# An antibody Fv against a Streptomyces nucleotidyltransferase domain

The binder covers a helix and its flanking loops on a nucleotidyltransferase domain-containing protein from Streptomyces, a surface where aromatic and aliphatic side chains mix with polar ones.

Target sequence: MKRERATTLLNDMLDRLEKGAWPLDLVDKILVFGSYARGALNPSDVDLVVEHRRDDRLTSEFLHALSYGRDPSASMKRALKGNSSGLQIHFGERKTLEAEGFELTPLWNRGEPIGAARARLAAARARGAPG

Starting Fv, heavy chain (HC) and light chain (LC): VH: EVKLEESGGGLVQAGGSMKLSCVASGFTDTKLRMNWVRQSPEKGLEWVAEIKNKDNGYATHYAESVKGRFSISRDDSRSTVYLQMNNLRAEDTGIYYCTRLHFKDGQFYSYWGQGTSVTVSS VL: DIVLTQSPASLAVSPGQRATISCRPSESFSDFGFDLLNWFQQKPGQPPKLLIYAANKLASGVPARFTGSGSGTDFSLNIHPMEEDDIAMYFCQQISTTPWTFGGGTKLEIK

Folding the sequences together gives this model.
């Protein structure tokens, strides 16, 4: 996809995060890595690391999904991605990715206004580097 | 009353084959993921294999120690899960349990059968 | 694979006293932010019976004297007050990542 579209997908996700409907009200931290984070003009997708809390509802959905062998993270992924497949969501992988040499760039932390994350996206538009 | 019953165990020579069965009764949900777990004095409790439901393409996963030798399958019309065991080794000796996880009505259940004994003689 | 190290291997406790069993994973196994650690009781000639799920949730029909706690790489099962009916083997299990793995077991006896 073009970088402009990738940035649009991220801003749409930030809009949903700002509204804070469950389960997005559980999200505490979002980091970006991969070709988009390195400034690629045509990233294939946008790689995100998401850190979140849990509540009784999320726990119940997780345990229910285990019973049937379904993706237990489906509700959170759907809420983050919306109707697009361009975002690649990673949970619980921060340390592993760092150990493998990936550079994780903070996008948003709970407690800061969503506008800070939008400003980071605007500042990190493109570096002209290939993916 | 929910119940899991394993059968098909016994004595077998090393290099031989054996097929275990697990019949479920009293369950109203046939879409649960199913597992085999074995127990021996030497290795304790050891997960062996899983099979997912039709909606997940009956996907299977195996412990490394049995991969290529064991095959899990299910027949939902008979509420039965199978474990085909080939090229058996002494270290496959143990009690084999079929097990299921079920979260319903706010409670988490781990169902186990009584087990079937497998002895692999050398 | 996630190795679960239980300690002690054997424990003798007087009736009415407190028994504490430790389970230490070789690494954190959080999946989607959950530590899916179970505790089982096993009596001779019987299959394992679930006591605690998701580290600290009591299974249906299990007495409140069983308590699970911990997170990350340090989990415990606590039994207080200890009763004669609690003589058994105890196992922890993680179901967060495949392969599912079990602790080596702790034998609990009356002192």
């Amino acid at each position: 996809m073009k970088r402009e579209r990738a940035t649009t997908l991220l801003n749409d996700m930030l809009d949903r995060l700002e509204k804070g409907a469950w389960p997005l009200d559980l999200v505490d931290k979002i980091l970006v890595f991969g070709s988009y984070a390195r400034g690629a003009l045509n990233p294939s997708d946008v790689d995100l690391v998401v850190e979140h809390r849990r509540d009784d509802r999320l726990t119940s959905e997780f345990l229910h999904a285990l019973s049937y062998g379904r993706d237990p993270s489906a509700s959170m992924k759907r809420a983050l991605k919306g109707n697009s497949s361009g975002l690649q969501i990673h949970f619980g992988e921060r340390k592993t990715l760092e150990a493998e040499g990936f550079e994780l760039t903070p996008l948003w932390n709970r407690g800061e206004p969503i506008g800070a994350a939008r400003a980071r996206l605007a500042a990190a538009r493109a570096r002209g580097a290939p993916g | 009353e929910v119940k899991l019953e394993e059968s098909g165990g016994g004595l077998v020579q090393a290099g031989g084959s054996m097929k275990l069965s697990c019949v479920a009764s009293g369950f109203t949900d046939t879409k649960l993921r199913m597992n085999w777990v074995r127990q021996s004095p030497e290795k304790g409790l050891e997960w062996v294999a899983e099979i997912k439901n039709k909606d997940n393409g009956y996907a299977t996963h195996y412990a490394e120690s049995v991969k290529g030798r064991f095959s899990i399958s299910r027949d939902d019309s008979r509420s039965t899960v199978y474990l085909q065991m080939n090229n058996l080794r002494a270290e496959d000796t143990g009690i084999y349990y079929c097990t299921r996880l079920h979260f319903k009505d706010g409670q988490f259940y781990s169902y186990w059968g009584q087990g079937t004994s497998v002895t692999v003689s050398s | 694979d996630i190795v679960l190290t239980q300690s002690p291997a054997s424990l003798a406790v007087s009736p009415g006293q407190r028994a504490t069993i430790s389970c230490r994973p070789s690494e954190s196994f959080s999946d989607f932010g959950f530590d899916l650690l179970n505790w089982f009781q096993q009596k001779p000639g019987q299959p394992p019976k679930l006591l605690i799920y998701a580290a600290n949730k009591l299974a249906s029909g299990v007495p409140a004297r069983f308590t699970g706690s911990g997170s990350g790489t340090d989990f415990s099962l606590n039994i207080h007050p200890m009763e004669e009916d609690d003589i058994a083997m105890y196992f922890c299990q993680q179901i967060s990542t495949t392969p599912w793995t079990f602790g080596g077991g702790t034998k609990l006896e009356i002192k």

All structures and binding changes here are computed, not measured in the lab. Numbering is sequential along each chain. Binder residues are marked HC or LC, and unmarked residues belong to the target.

## The central helix and the loops beside it

When D to N at LC position 31 and I to L at LC position 95 are introduced into the starting design, predicted binding improves. In CDR-L1, LC N31 keeps the aspartate's contact with F62 but sheds its charge, which may suit a nonpolar neighbor. In CDR-L3, LC L95 rests against L66, which the isoleucine only grazes. Both swaps carry forward, and this mutant becomes the current lead.

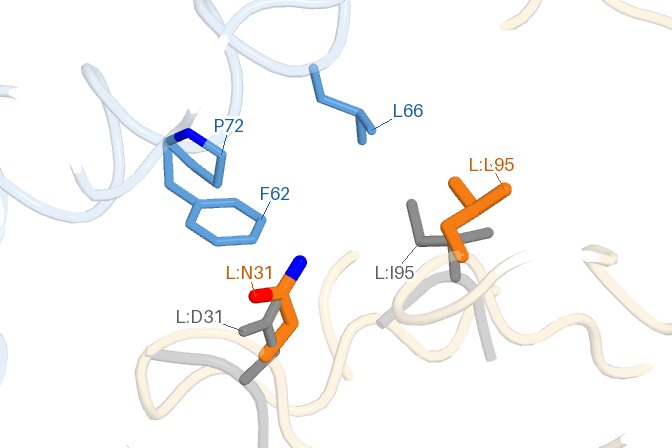
D to N at LC 31 and I to L at LC 95 near F62, L66 and P72, with old side chains gray, new ones orange and target residues blue. Dashes in these pictures mark polar contacts in a single prediction; only those that persist from model to model count as bonds in the text.

If D to V at HC position 29, F to T at HC position 103 and N to V at LC position 31 are applied, binding is expected to go down. HC V29 loses the aspartate's hydrogen bond and packing with Y68. In CDR-H3, HC T103 adds hydrogen bonds to L63 and S67 but no longer reaches S60, while LC V31 still touches F62. The new polar contacts apparently cannot cover the losses.

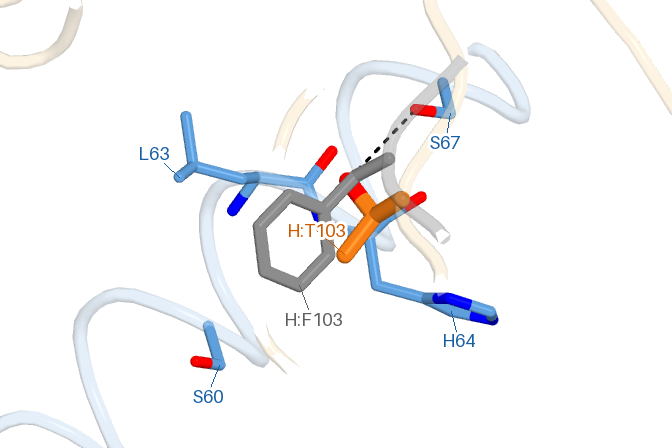
F to T at HC 103, with S60, L63, H64 and S67.

The binder with N to L at HC position 56, F to L at HC position 108 and F to L at LC position 34 is predicted to outbind the current lead. In CDR-H2, HC L56 trades a hydrogen bond to the Y68 backbone for packing against R70. HC L108 lets go of L63, and LC L34 keeps R54 and F62 while releasing L58 and T59. Meanwhile, HC R33 settles against Y68, and the LC F32 backbone gains a hydrogen bond to R54. Smaller side chains may let the loops seat better, though no swap is isolated. All three enter the current lead.

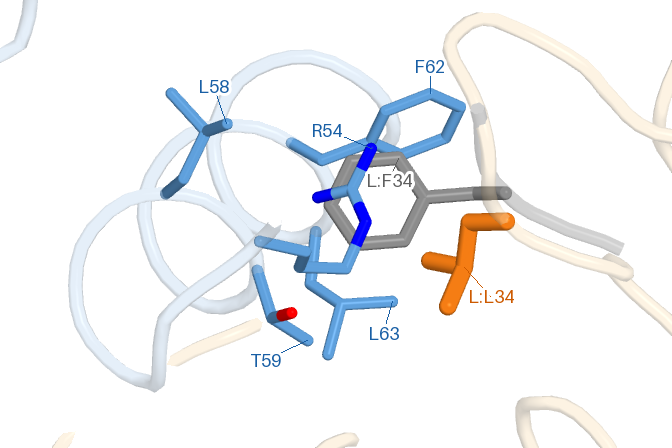
F to L at LC 34, with R54, L58, T59, F62 and L63.

Trying L to M at HC position 56 with G to S at LC position 33, modelled binding drops. HC M56 lies against R70 as the leucine does. The LC S33 backbone hydrogen-bonds to R54, and LC D35 forms a salt bridge with it, but LC F32 loses its own bond there and HC L101 leaves L66. Replacing a flexible glycine may shift CDR-L1 unfavorably.

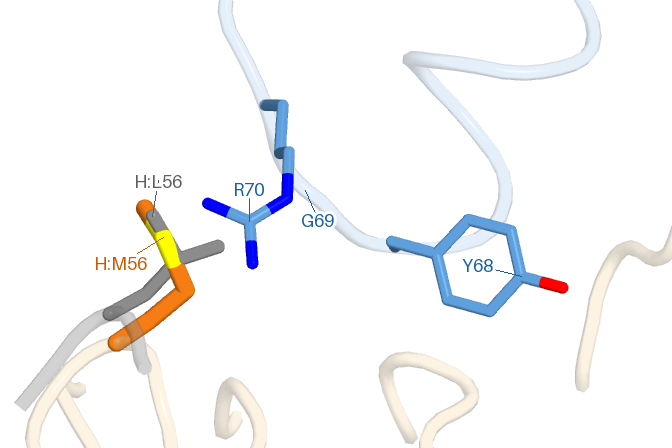
L to M at HC 56, with Y68, G69 and R70.

## The F91 pocket and the helix face

When K to L at HC position 31, L to Y at HC position 56 and F to Y at LC position 32 are introduced, predicted binding weakens. LC F32 normally nestles among H52, L58, F62, P72, S73, M76 and F91. The tyrosine keeps only H52 and F91, suggesting that its hydroxyl fits poorly in this largely nonpolar pocket. HC Y56 adds contact with Y68, but HC L31 and HC D29 both lose it.

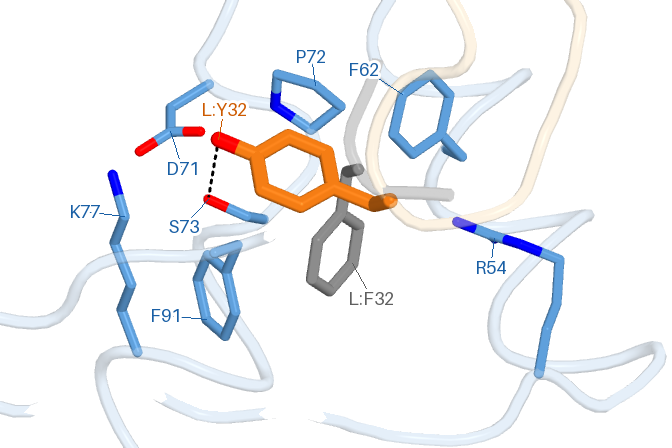
F to Y at LC 32, with R54, F62, P72, S73 and F91 among the residues shown.

If F to S at HC position 103, S to A at LC position 30 and G to N at LC position 33 are applied, computed binding goes down. HC S103 retains L63 and the backbone hydrogen bond to S67 but gives up S60 and H64, plausibly costing useful coverage of the helix. LC N33 gains packing and a hydrogen bond with H52, and LC position 30 makes no lasting contact either way.

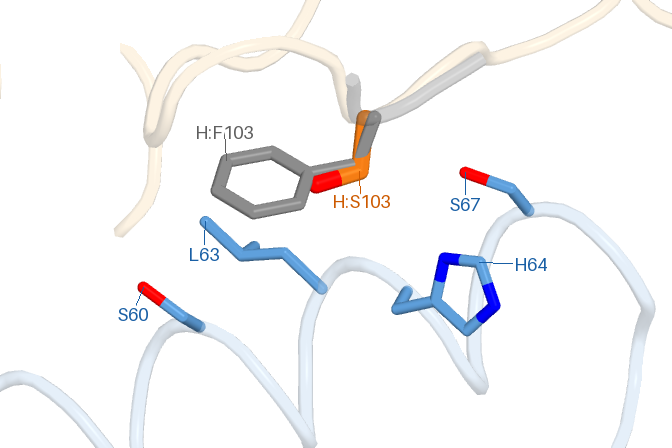
F to S at HC 103, with S60, L63, H64 and S67.

The binder with L to W at LC position 34 and Y to R at LC position 53 is predicted to underperform the current lead by a wide margin. LC W34 adds L58 and T59, yet the bond from LC F32 to R54 disappears. In the framework, LC R53 barely reaches L63, where the tyrosine sits snugly. Crowding in CDR-L1 and a charge beside leucine could both contribute.

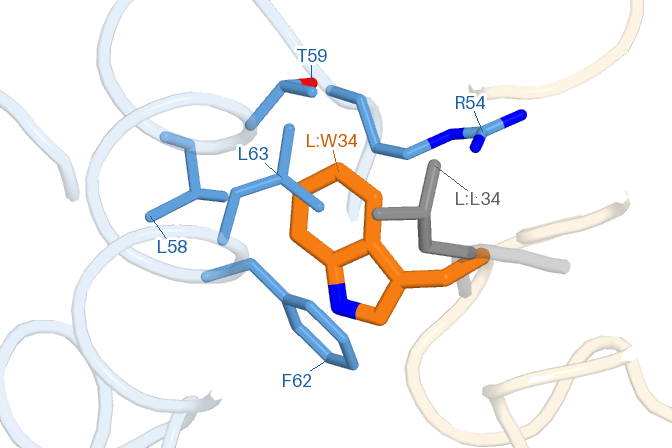
L to W at LC 34, with R54, L58, T59, F62 and L63.

With F to Y at HC position 103 and L to I at LC position 95, modelled binding holds steady. HC Y103 preserves the phenylalanine's contacts and adds a hydrogen bond to S60, so this site appears to have room for a hydroxyl. This time it is isoleucine at LC position 95 that rests against L66, which leucine only skims in the current lead, so that contact looks marginal. Neither swap is kept.

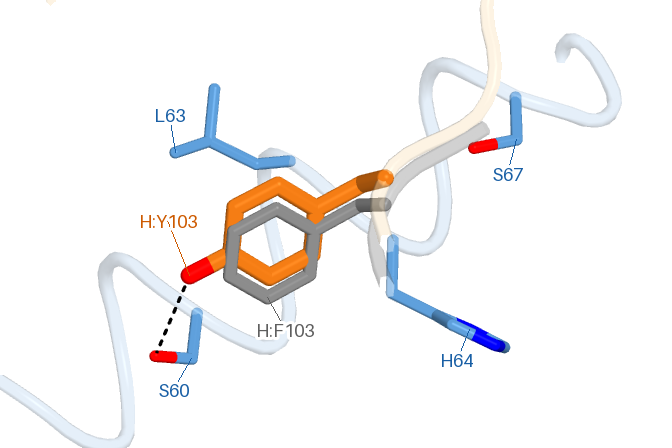
F to Y at HC 103, with S60, L63, H64 and S67.

When F to Y at HC position 103, F to L at LC position 32 and L to F at LC position 36 are introduced, predicted binding weakens. HC Y103 behaves as before, and LC F36 adds L63 to its contact with F62. LC L32, however, all but leaves the pocket, just brushing F91. That is the likeliest cost, and suggests the pocket needs shape as well as hydrophobicity.

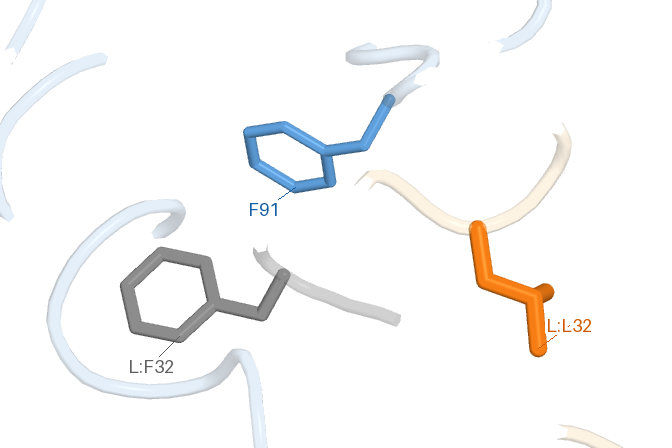
F to L at LC 32 beside F91, with the old binder overlaid on the new pose.

If L to F at HC position 101, F to G at LC position 32 and Y to T at LC position 53 are applied, binding is expected to fall sharply. LC G32 has no side chain to fill the pocket and offers only a backbone hydrogen bond to H52. HC F101 loses L66, and LC T53 hardly meets L63. Losing several nonpolar contacts together probably explains the size of the drop.

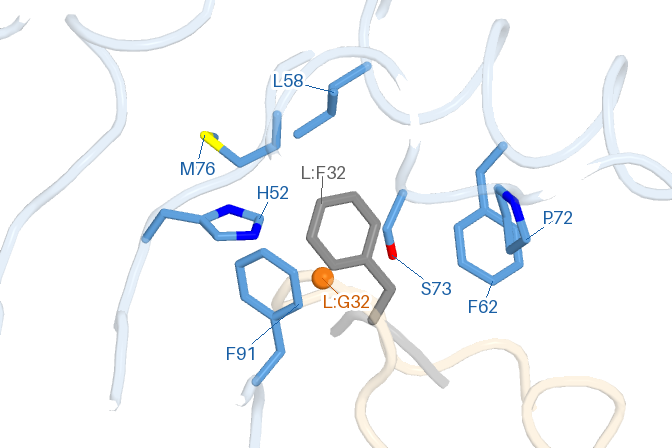
F to G at LC 32, with H52, L58, F62, P72, S73, M76 and F91.

## The Y68 and R54 ends of the helix

The binder with D to N at HC position 29, L to F at HC position 32 and D to Y at HC position 55 is predicted to underperform the current lead. HC F32 keeps S67 and Y68, while HC Y55 loses a faint contact with R70. Although similar in shape to aspartate, HC N29 detaches from Y68, hinting that the charged carboxylate is the better hydrogen-bond partner.

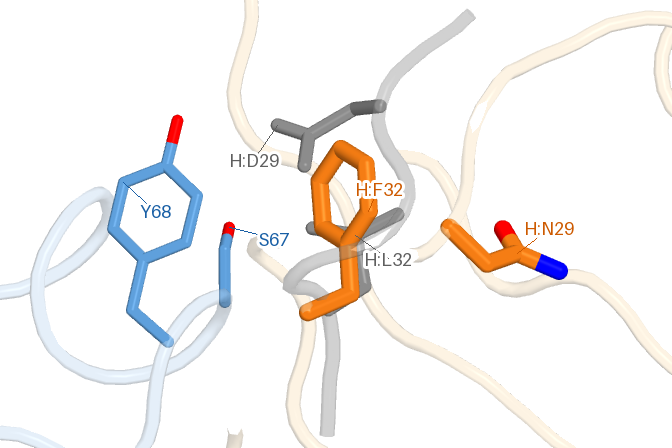
L to F at HC 32 and D to N at HC 29, with S67 and Y68.

Trying K to T at HC position 52 with L to Y at LC position 36, modelled binding drops. The short HC T52 loses the lysine's hydrogen bond to the G69 backbone. LC Y36 adds T59, but LC L34 leaves F62 and LC F32 loses its bond to R54, perhaps displaced by the larger ring. New links elsewhere, including a salt bridge from LC K57 to target D56, seem not to compensate.

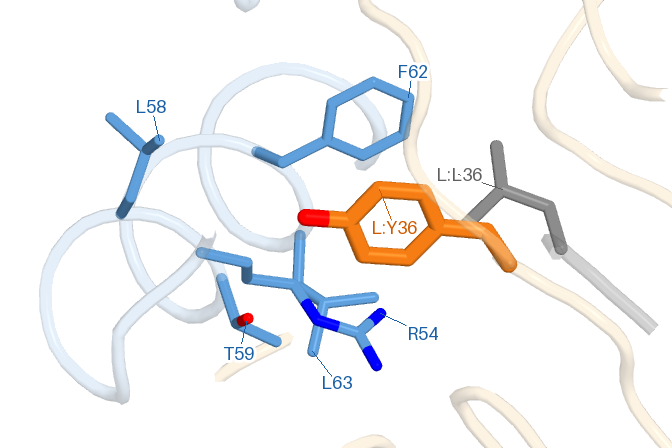
L to Y at LC 36, with R54, L58, T59, F62 and L63.

When D to I at HC position 29 and L to I at LC position 34 are introduced, predicted binding weakens greatly. HC I29 cannot replace the aspartate's hydrogen bond, and both it and HC R33 lose their packing with Y68. LC I34 gains L58 and T59, but the bond from LC F32 to R54 breaks and HC L101 leaves L66. Both ends of the interface appear to loosen.

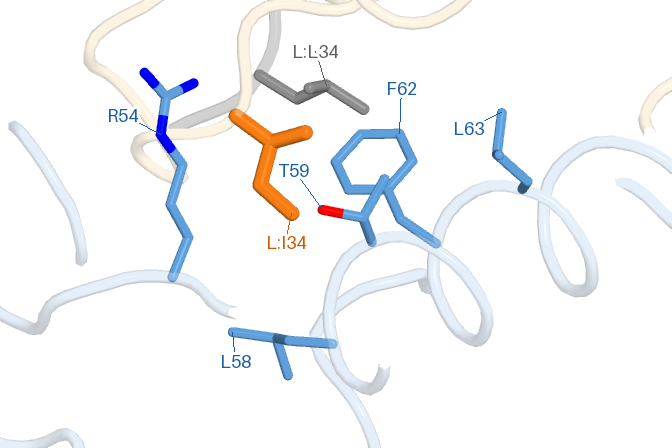
L to I at LC 34, with R54, L58, T59, F62 and L63.

If N to Y at LC position 31, G to P at LC position 33 and L to I at LC position 34 are applied, computed binding goes down. LC Y31 leaves F62 and only grazes D71, F91 and E93, while LC P33 meets H52. LC I34 again reaches L58 and T59, and the same links to R54 and L66 vanish. A bulkier, stiffer CDR-L1 may sit less well.

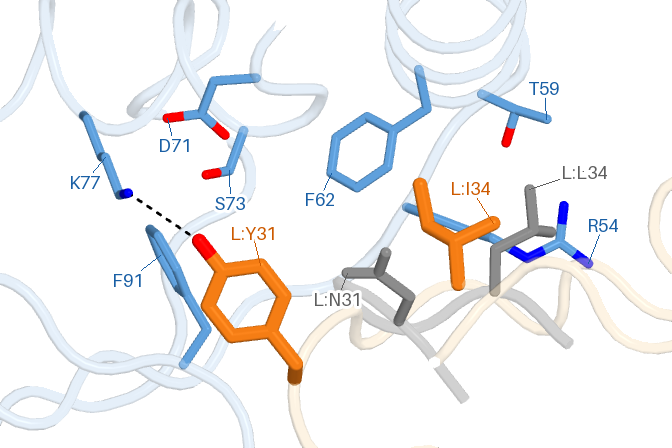
L to I at LC 34 and N to Y at LC 31, with R54, T59, F62, D71 and F91 among the residues shown.

## The whole interface

The best design overall is the third mutant, which carries HC L56, HC L108, LC N31, LC L34 and LC L95. It is predicted to bind far better than the start, with a confidently modelled interface.

Final sequence: VH: EVKLEESGGGLVQAGGSMKLSCVASGFTDTKLRMNWVRQSPEKGLEWVAEIKNKDLGYATHYAESVKGRFSISRDDSRSTVYLQMNNLRAEDTGIYYCTRLHFKDGQLYSYWGQGTSVTVSS VL: DIVLTQSPASLAVSPGQRATISCRPSESFSNFGLDLLNWFQQKPGQPPKLLIYAANKLASGVPARFTGSGSGTDFSLNIHPMEEDDIAMYFCQQLSTTPWTFGGGTKLEIK

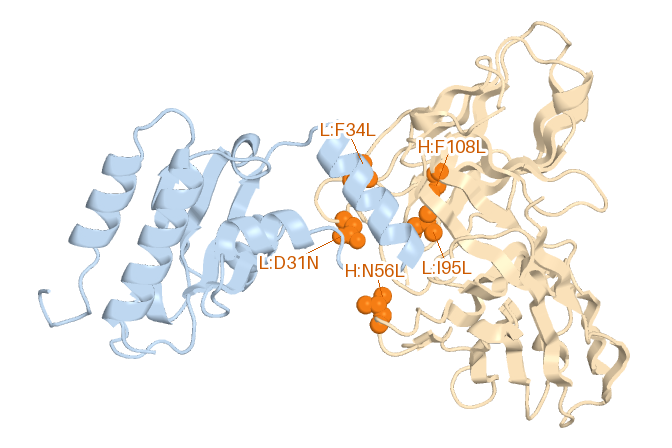
The final complex, with the target pale blue, the binder pale orange and the changed side chains as orange spheres.

Because swaps come in groups, preferences at single positions remain inferences. The predictions favor phenylalanine at LC position 32 to fill the pocket between F62 and F91, with its backbone bonded to R54. Around it they favor asparagine at LC 31, glycine at LC 33 and leucines at LC 34 and LC 36. Along the helix they favor an aromatic ring at HC 103, tyrosine at LC 53 against L63, and leucine at HC 101 against L66. Around Y68 they favor hydrogen bonds from HC D29, HC R33 and HC K52, with HC L56 resting on R70.

The changes to avoid are emptying the pocket or putting a hydroxyl into it, shrinking HC 103, removing the carboxylate at HC 29, and adding bulk to CDR-L1. In these models, extra contacts tend not to pay when they come at the expense of existing ones.